# Editing a minibinder against a Novipirellula Hpt domain-containing protein

Target, an Hpt domain-containing protein from Novipirellula (possibly one domain of it): MNLFYTVSRRELPMSSITLSSAAGGPTEVAIDQKALLARCSGNLHFAASLLSELELTGEQSVREIAELANSGDHQEVVRAAHGLKGAAAIMAAEPLRAVAAAIEEAGEFETQDTIASLVANLQQEMARCLEFARDFRERVMV

Starting 78-residue minibinder: PSEEDLKIAKKLRRLIFKFFQNGGDPDFLDEIEDFDASGFDFSEFFSEFNEQSENYEADIAYLLQQFAEIYAKIIEEQ

Here is the predicted structure of the unmutated complex.
């Protein structure tokens, strides 16, 4: 008897969702566990498997974005950030998604210093997601 | 679940991530057909999938629920 389906998003006002950025959310979590579990139909093993895939591919994606940003490959930064934005969206990782989206929007038009700052924020949010993933896996594996 | 079932389930989750990271690569459909045990028409869903829709988050959730059903059949029915 798990009510994941009915409570996954009820406590997040739409303004919080649309305004949650790396700059603003005072209580924002790295990954919305209730939303993630609702998307997984309460299947803890499936949720853990998706988090494991985020661990395997997420760090590689962030390294790729950082390298592309350093080389000035703005179109490739946008492409790579778009991909990470998609992965963050499926994981209910709104802070990570928001930074990836900001990099995607900035990559063609902003200075190198602005992009580098966004990449640093991206690295911080990925680390938070990976910490969540490790903690979640320990709880499910018990 | 068997080691073969776990290997198949791992392929499914990697396929899910590649699809969202690549913005809906059509080659994904050739690979997902091996996992369509639910009768869900992935081809029709993906032909209308739109990242720019205001329903994008809901569409993601619906798709993941379909994958969760396939995953459960792989792990729990064996």
């Amino acid at each position: 008897m798990n009510l994941f389906y009915t409570v996954s998003r009820r406590e997040l006002p739409m303004s919080s969702i649309t305004l949650s950025s790396a700059a603003g959310g005072p209580t924002e979590v790295a990954i919305d566990q209730k939303a993630l579990l609702a998307r997984c139909s309460g299947n803890l093993h499936f949720a853990a498997s998706l988090l494991s895939e985020l661990e395997l591919t997420g760090e590689q994606s962030v390294r790729e974005i950082a390298e592309l940003a350093n080389s000035g490959d703005h179109q490739e930064v946008v492409r790579a950030a778009h991909g990470l934005k998609g992965a963050a969206a499926i994981m209910a990782a709104e802070p990570l998604r928001a930074v990836a989206a900001a990099i995607e929007e900035a990559g063609e038009f902003e200075t190198q210093d602005t992009i580098a700052s966004l990449v640093a924020n991206l690295q911080q949010e990925m680390a938070r997601c990976l910490e969540f993933a490790r903690d979640f896996r320990e709880r499910v594996m018990v | 679940p068997s080691e073969e079932d776990l290997k198949i389930a791992k392929k499914l989750r990697r396929l899910i991530f590649k699809f969202f990271q690549n913005g809906g690569d059509p080659d994904f459909l050739d690979e997902i057909e091996d996992f369509d045990a639910s009768g869900f028409d992935f081809s029709e869903f993906f032909s209308e999938f739109n990242e720019q829709s205001e329903n994008y988050e809901a569409d993601i959730a619906y798709l993941l629920q379909q994958f969760a059903e396939i995953y459960a059949k792989i792990i729990e029915e064996q």

The site is mostly helical, with nonpolar target residues (F46, L50, L54, A87, I90, M91) alongside polar ones (R39, N43, H45, E53, H82). The binder meets it mainly through helices 1 and 4. Below, residues belong to the binder unless marked as the target's.

All structures and binding changes are computed predictions, not measurements. Each round edits the baseline, the best design so far, and only improvements carry forward.

## Round 1: Q21R, L64Q

Problem: Q21 in helix 1 touches target G83 and A87; L64 in helix 4 touches target R39 and I90. Can this variant out-bind the baseline?

Solution: No, it is predicted to fall far short. No reliable placement emerges. Added charge or polarity beside nonpolar surface may hurt, but neither edit is isolated.

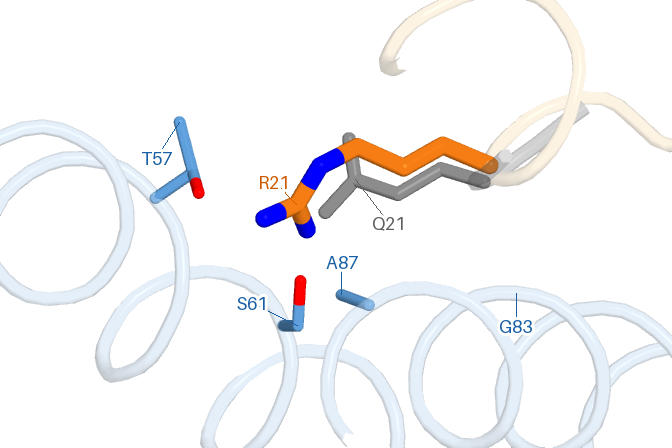
Q21R, overlaid on the earlier pose near target G83 and A87, with the old side chain gray, the new orange and target residues blue. These views use one predicted model apiece and draw its polar contacts as dashes; the text counts only contacts that most of the models share.

## Round 2: F17W, Y71L

Problem: F17 in helix 1 nestles among target L50, E53, L54, A87, I90 and M91; Y71 in helix 4 meets target H45, F46 and S49. Evaluate the effect on affinity.

Solution: Predicted affinity decreases sharply. Docking becomes uncertain; tryptophan may be too bulky, leucine too short, or both.

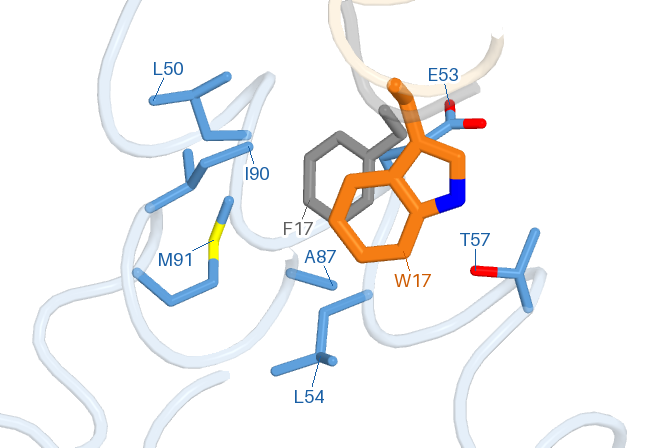
F17W near target L50, L54 and M91.

## Round 3: L64Y

Problem: L64 rests against target R39 and I90. Is binding lost with tyrosine?

Solution: Yes, predicted binding declines steeply. The contacts are unresolved, but a large, hydroxyl-tipped ring probably fits leucine's space poorly.

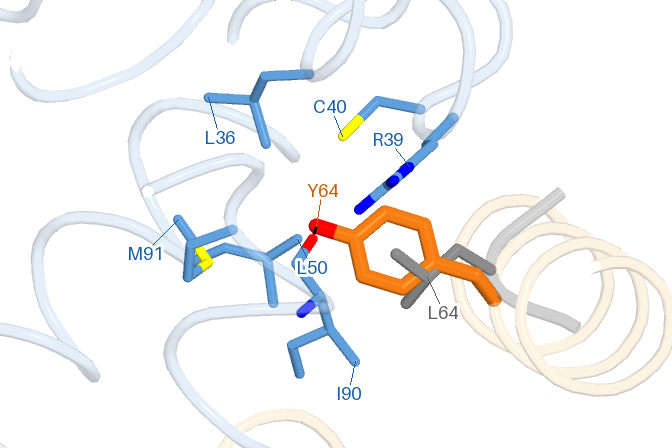
L64Y near target R39 and I90.

## Round 4: I75E

Problem: I75 in helix 4 has no consistent target contact. Can I75E out-bind the baseline?

Solution: No, the modelled variant falls short. Its placement is uncertain, and direct contacts do not explain the loss.

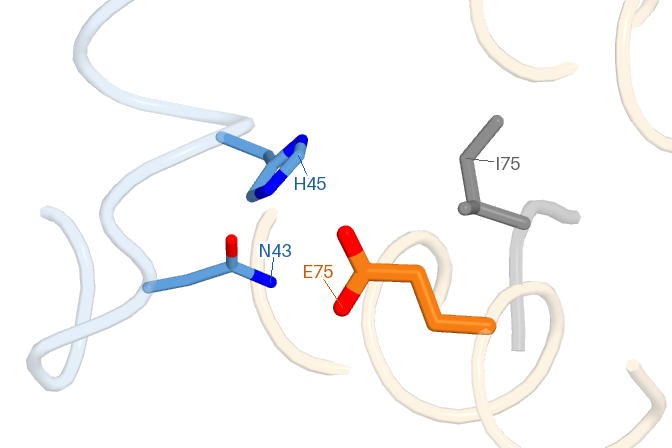
I75E with target N43 and H45.

## Round 5: F17L

Problem: F17 covers the nonpolar patch around target L54 and M91. How does leucine affect affinity?

Solution: Computed affinity drops greatly. No dependable complex forms in the model. Leucine is also hydrophobic, so reach or shape probably matters.

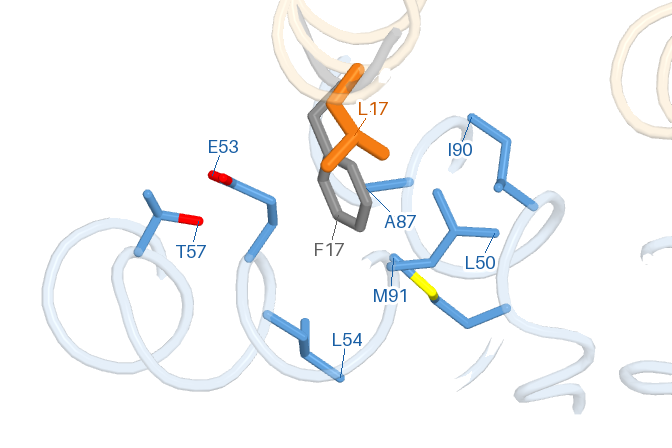
F17L near target L54, A87 and M91.

## Round 6: E51A, L64E, A72M

Problem: Loop residue E51 hydrogen-bonds to target H82, L64 meets target R39 and I90, and A72 in helix 4 grazes target N43. Is binding lost?

Solution: Yes, predicted binding falls heavily. The arrangement is unresolved. Removing a hydrogen bond or burying a charge could contribute, but the edits cannot be separated.

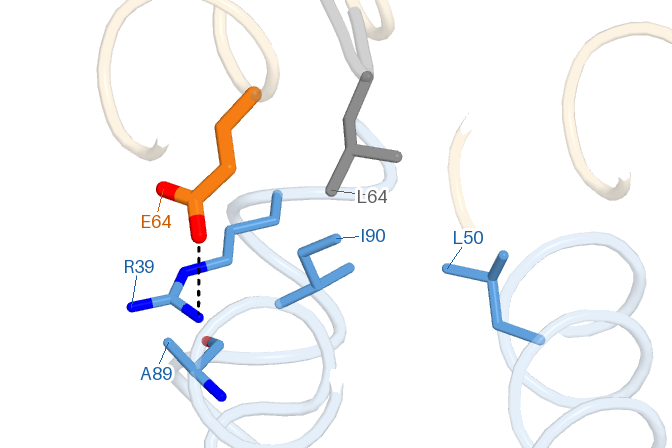
L64E near target R39 and I90.

## Round 7: F17V, F67L

Problem: F17 occupies the patch around target L54, while F67 in helix 4 leans on target F46. Can this variant out-bind the baseline?

Solution: No, it is predicted to bind less well. Its docking is unreliable; both smaller side chains plausibly cover less nonpolar surface.

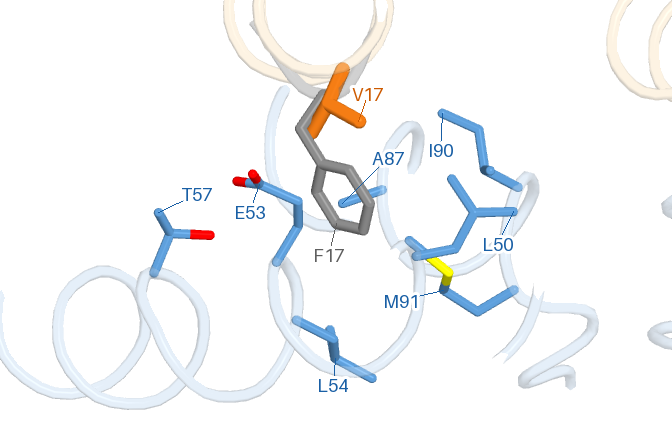
F17V near target L50, L54 and I90.

## Round 8: F17M, Q21M, I60S

Problem: F17 lies on the patch around target L54, Q21 on target G83 and A87, and I60 in helix 4 on target A89 and I90. Evaluate the effect on affinity.

Solution: Predicted affinity increases, and all three edits enter the baseline. M17 touches target E53, L54, T57, A87 and M91, while M21 adds target T57 to glutamine's contacts. S60 disengages, and L64 gains target F46 and L50. Flexible, nonpolar methionines may mould to this surface, though this round credits no single edit.

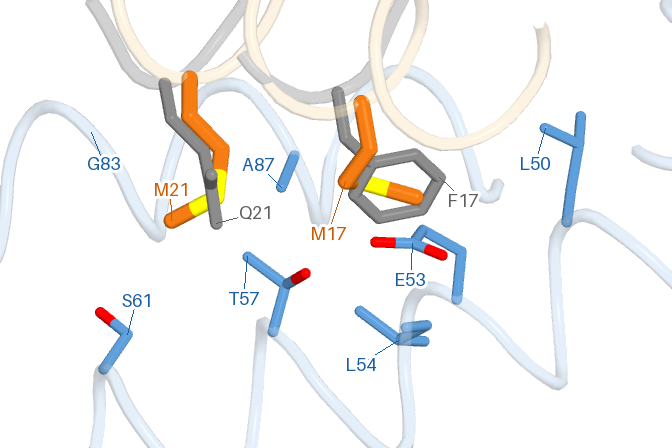
F17M and Q21M near target L54, T57 and A87.

## Round 9: F20S, L64E

Problem: F20 in helix 1 touches target I90; L64 now meets target R39, F46 and L50. Is binding lost?

Solution: Yes, modelled binding declines severely. No trustworthy placement remains. Both edits remove hydrophobic surface, which any attraction of E64 to target R39 apparently cannot offset.

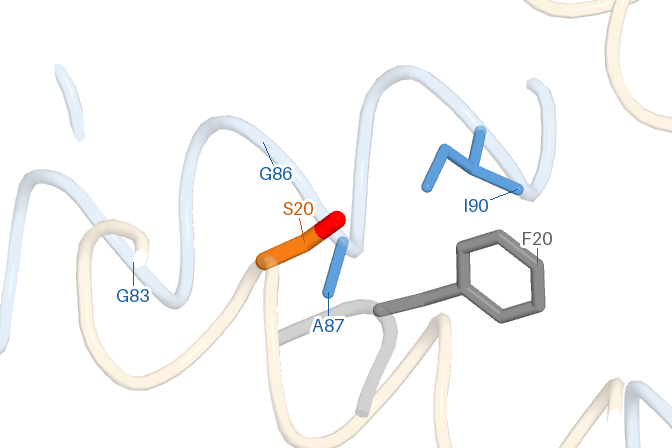
F20S near target G86 and I90.

## Round 10: Q65V

Problem: Q65 in helix 4 hydrogen-bonds to the backbone of target A38 and lies against target R39. Can Q65V out-bind the baseline?

Solution: No, it falls far short in the prediction. New contacts are uncertain, but valine's side chain cannot make that hydrogen bond and suits helices less well; either may matter.

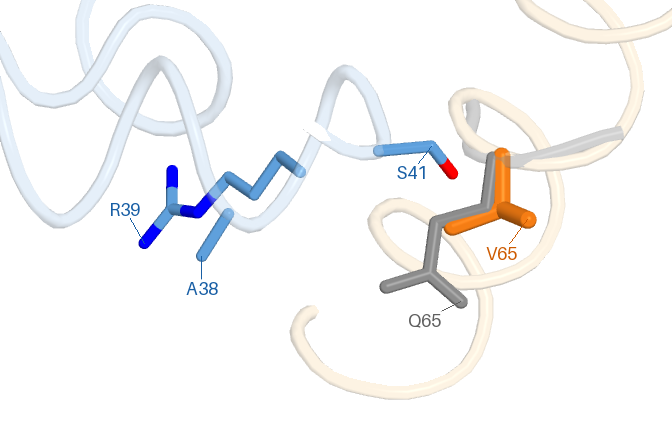
Q65V near target A38 and R39.

## Round 11: R14H, I16Y, F67E

Problem: In helix 1, R14 forms a salt bridge with target E53 and I16 touches target F46, which F67 only brushes. What happens to affinity?

Solution: Expected affinity decreases greatly. The binder finds no convincing position. A broken salt bridge, crowding or charge beside target F46 could each contribute.

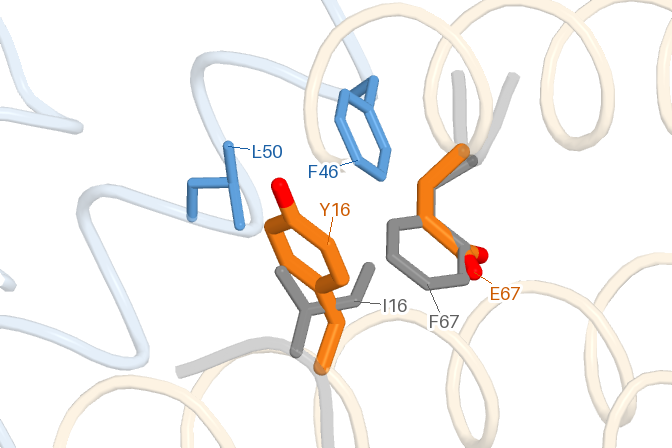
I16Y and F67E near target F46 and L50.

## Round 12: M21Q

Problem: M21 contacts target T57, G83 and A87. Is binding lost when glutamine returns?

Solution: Yes, predicted binding declines sharply. Docking turns uncertain. The reversal shows that M21 matters alongside M17 and S60, probably through nonpolar packing.

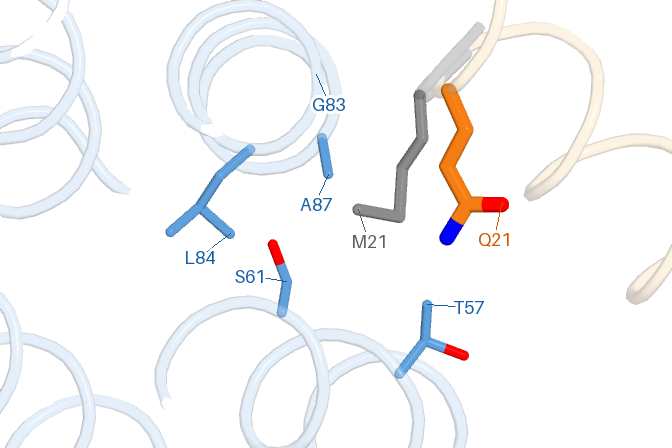
M21Q, overlaid on the earlier pose near target T57, G83 and A87.

## Round 13: L64G

Problem: L64 sits among target R39, F46 and L50. Can L64G out-bind the baseline?

Solution: No, it is computed to trail far behind. The complex is poorly defined; glycine likely leaves a cavity and loosens the helix.

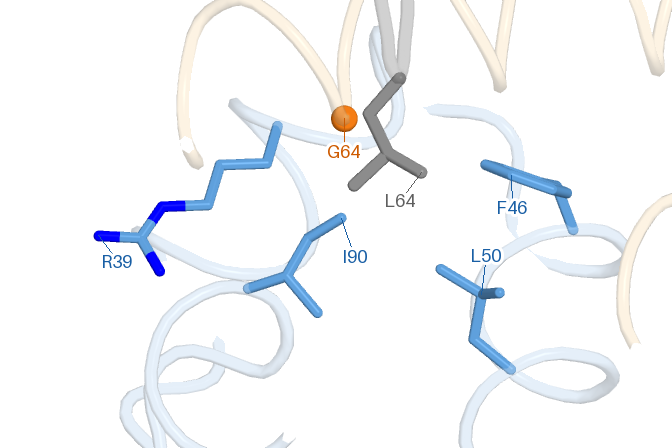
L64G near target R39, F46 and L50.

## Round 14: Y71L

Problem: Y71 hydrogen-bonds to target H45 and lies against target H45, F46 and S49. Evaluate leucine's effect on affinity.

Solution: Predicted affinity drops steeply. No clear placement results. Losing the ring, the hydroxyl or both is the likely cause.

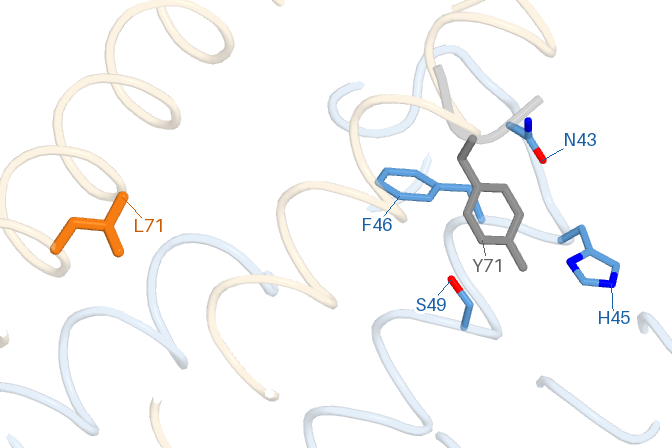
Y71L, overlaid on the earlier pose near target H45, F46 and S49.

## Round 15: Y71F

Problem: Y71 offers both ring packing and a hydrogen bond to target H45. Is binding lost when only the hydroxyl goes?

Solution: Yes, modelled binding declines greatly. F71 still touches target H45, F46 and S49, but the hydrogen bond disappears and M17 loses target A87. The hydroxyl therefore appears important in this baseline.

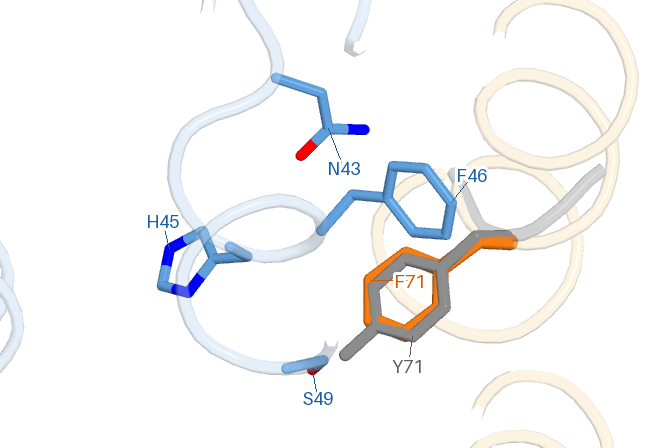
Y71F near target H45, F46 and S49.

## Round 16: R13A

Problem: R13 in helix 1 touches target S49 and forms a salt bridge with target E53. Can R13A out-bind the baseline?

Solution: Yes, it is predicted to, and R13A joins the baseline. A13 meets target S49 and L50, and the binder shifts. P1 and L6 gain target H45, and F20 gains target G86; I16, M17 and M21 lose target F46, T57 and G83, respectively. A small side chain may let helix 1 settle better while R14 still pairs with target E53.

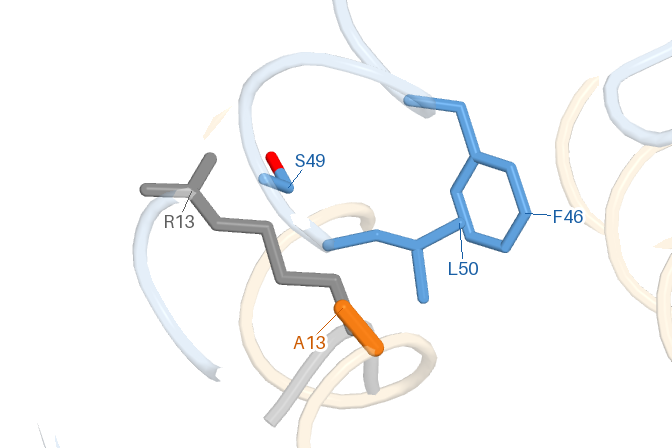
R13A near target S49 and L50, with the old binder overlaid on the new pose.

## Round 17: M17Y, L63Y

Problem: M17 touches target E53, L54, A87 and M91; L63 in helix 4 has no lasting target contact. Evaluate the effect on affinity.

Solution: Predicted affinity decreases. Y17 keeps those contacts and hydrogen-bonds to target T57, while Y63 stays unengaged. The binder shifts, gaining contacts with target A38, N43 and F46, but P1 and L6 leave target H45, and A13 leaves target L50. That trade may be unfavorable, though neither edit is isolated.

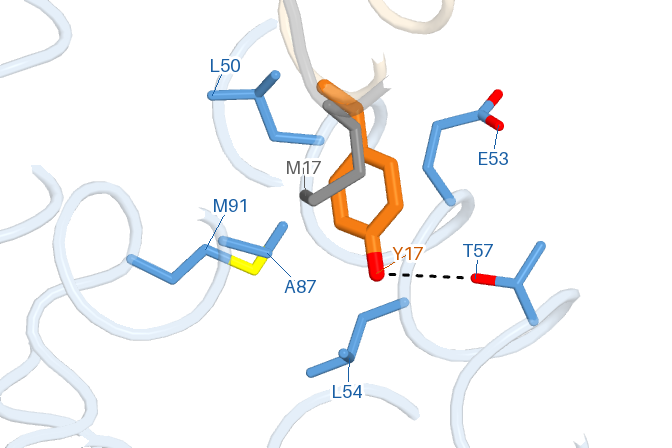
M17Y near target L54, T57 and M91.

## Round 18: A72N

Problem: A72 now makes no consistent target contact. Is binding lost with asparagine?

Solution: No, predicted binding is preserved at about the same level, so the baseline stays. N72 hydrogen-bonds to target N43, perhaps gaining only what it gives up in bonds to water.

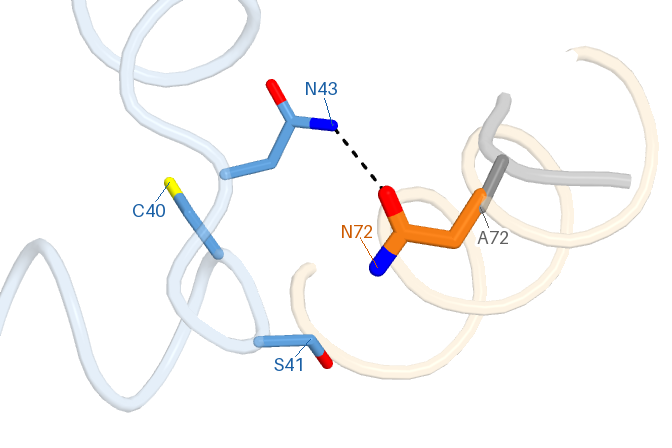
A72N near target S41 and N43.

## Round 19: D27E, A72N

Problem: Neither D27 in helix 2 nor A72 reliably touches the target. Can this variant out-bind the baseline?

Solution: Yes, in the prediction it can, and both edits are kept. N72 again bonds to target N43, while E27 stays off the interface. Since A72N alone ties, D27E appears to help, independently or jointly. A like-charge approach between binder E57 and target E94 disappears, possibly easing repulsion, but no direct contact explains E27's role.

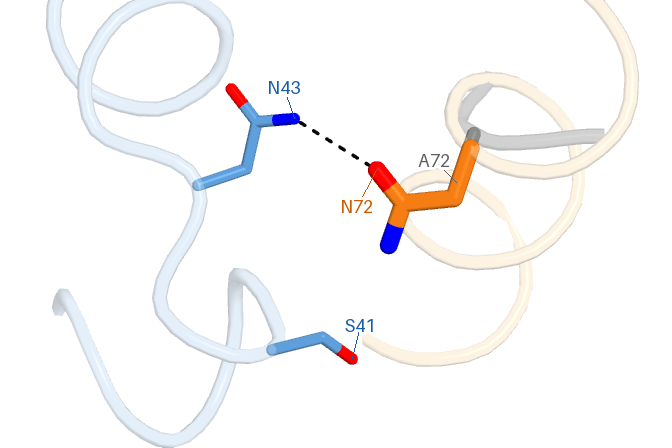
A72N beside target S41 and N43.

## The final design

The round 19 design is the overall best, predicted to bind far better than the start. It carries R13A, F17M, Q21M, D27E, I60S and A72N.

Final sequence: PSEEDLKIAKKLARLIMKFFMNGGDPEFLDEIEDFDASGFDFSEFFSEFNEQSENYEADSAYLLQQFAEIYNKIIEEQ

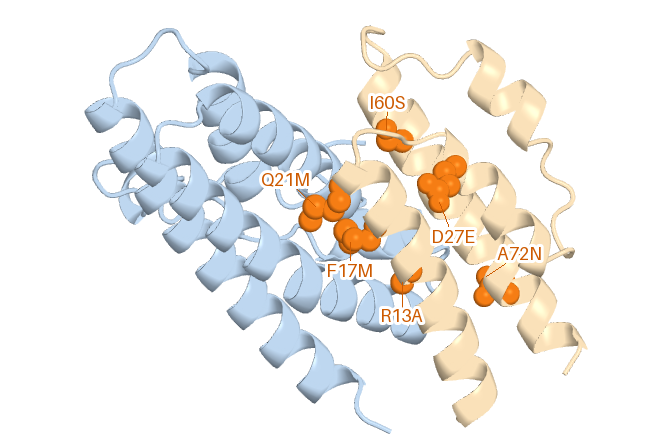
The final complex, with the target pale blue, the binder pale orange and changed side chains as orange spheres.

## What this target wants

The predictions favor a closely fitted nonpolar center. In helix 1, that means small A13 by target S49 and L50, with flexible M17 and M21 around target L54, T57 and A87. In helix 4, they favor leucine at 64, against target R39, F46, L50 and I90. F20 and F67 add aromatic packing, though neither is tested alone.

Around this center, the favored design keeps Q65 against target R39, R14 paired with target E53, and E51 bonded to target H82. Tyrosine is preferred at 71, although it ends up against target N43 and F46 without its earlier hydrogen bond. N72 brings a predicted gain only in company with E27.

The predictions argue against short branched residues at 17, 65 or 71, phenylalanine at 71, glutamine at 21 beside M17, glutamate at 75, and polar, bulky or absent side chains at 64.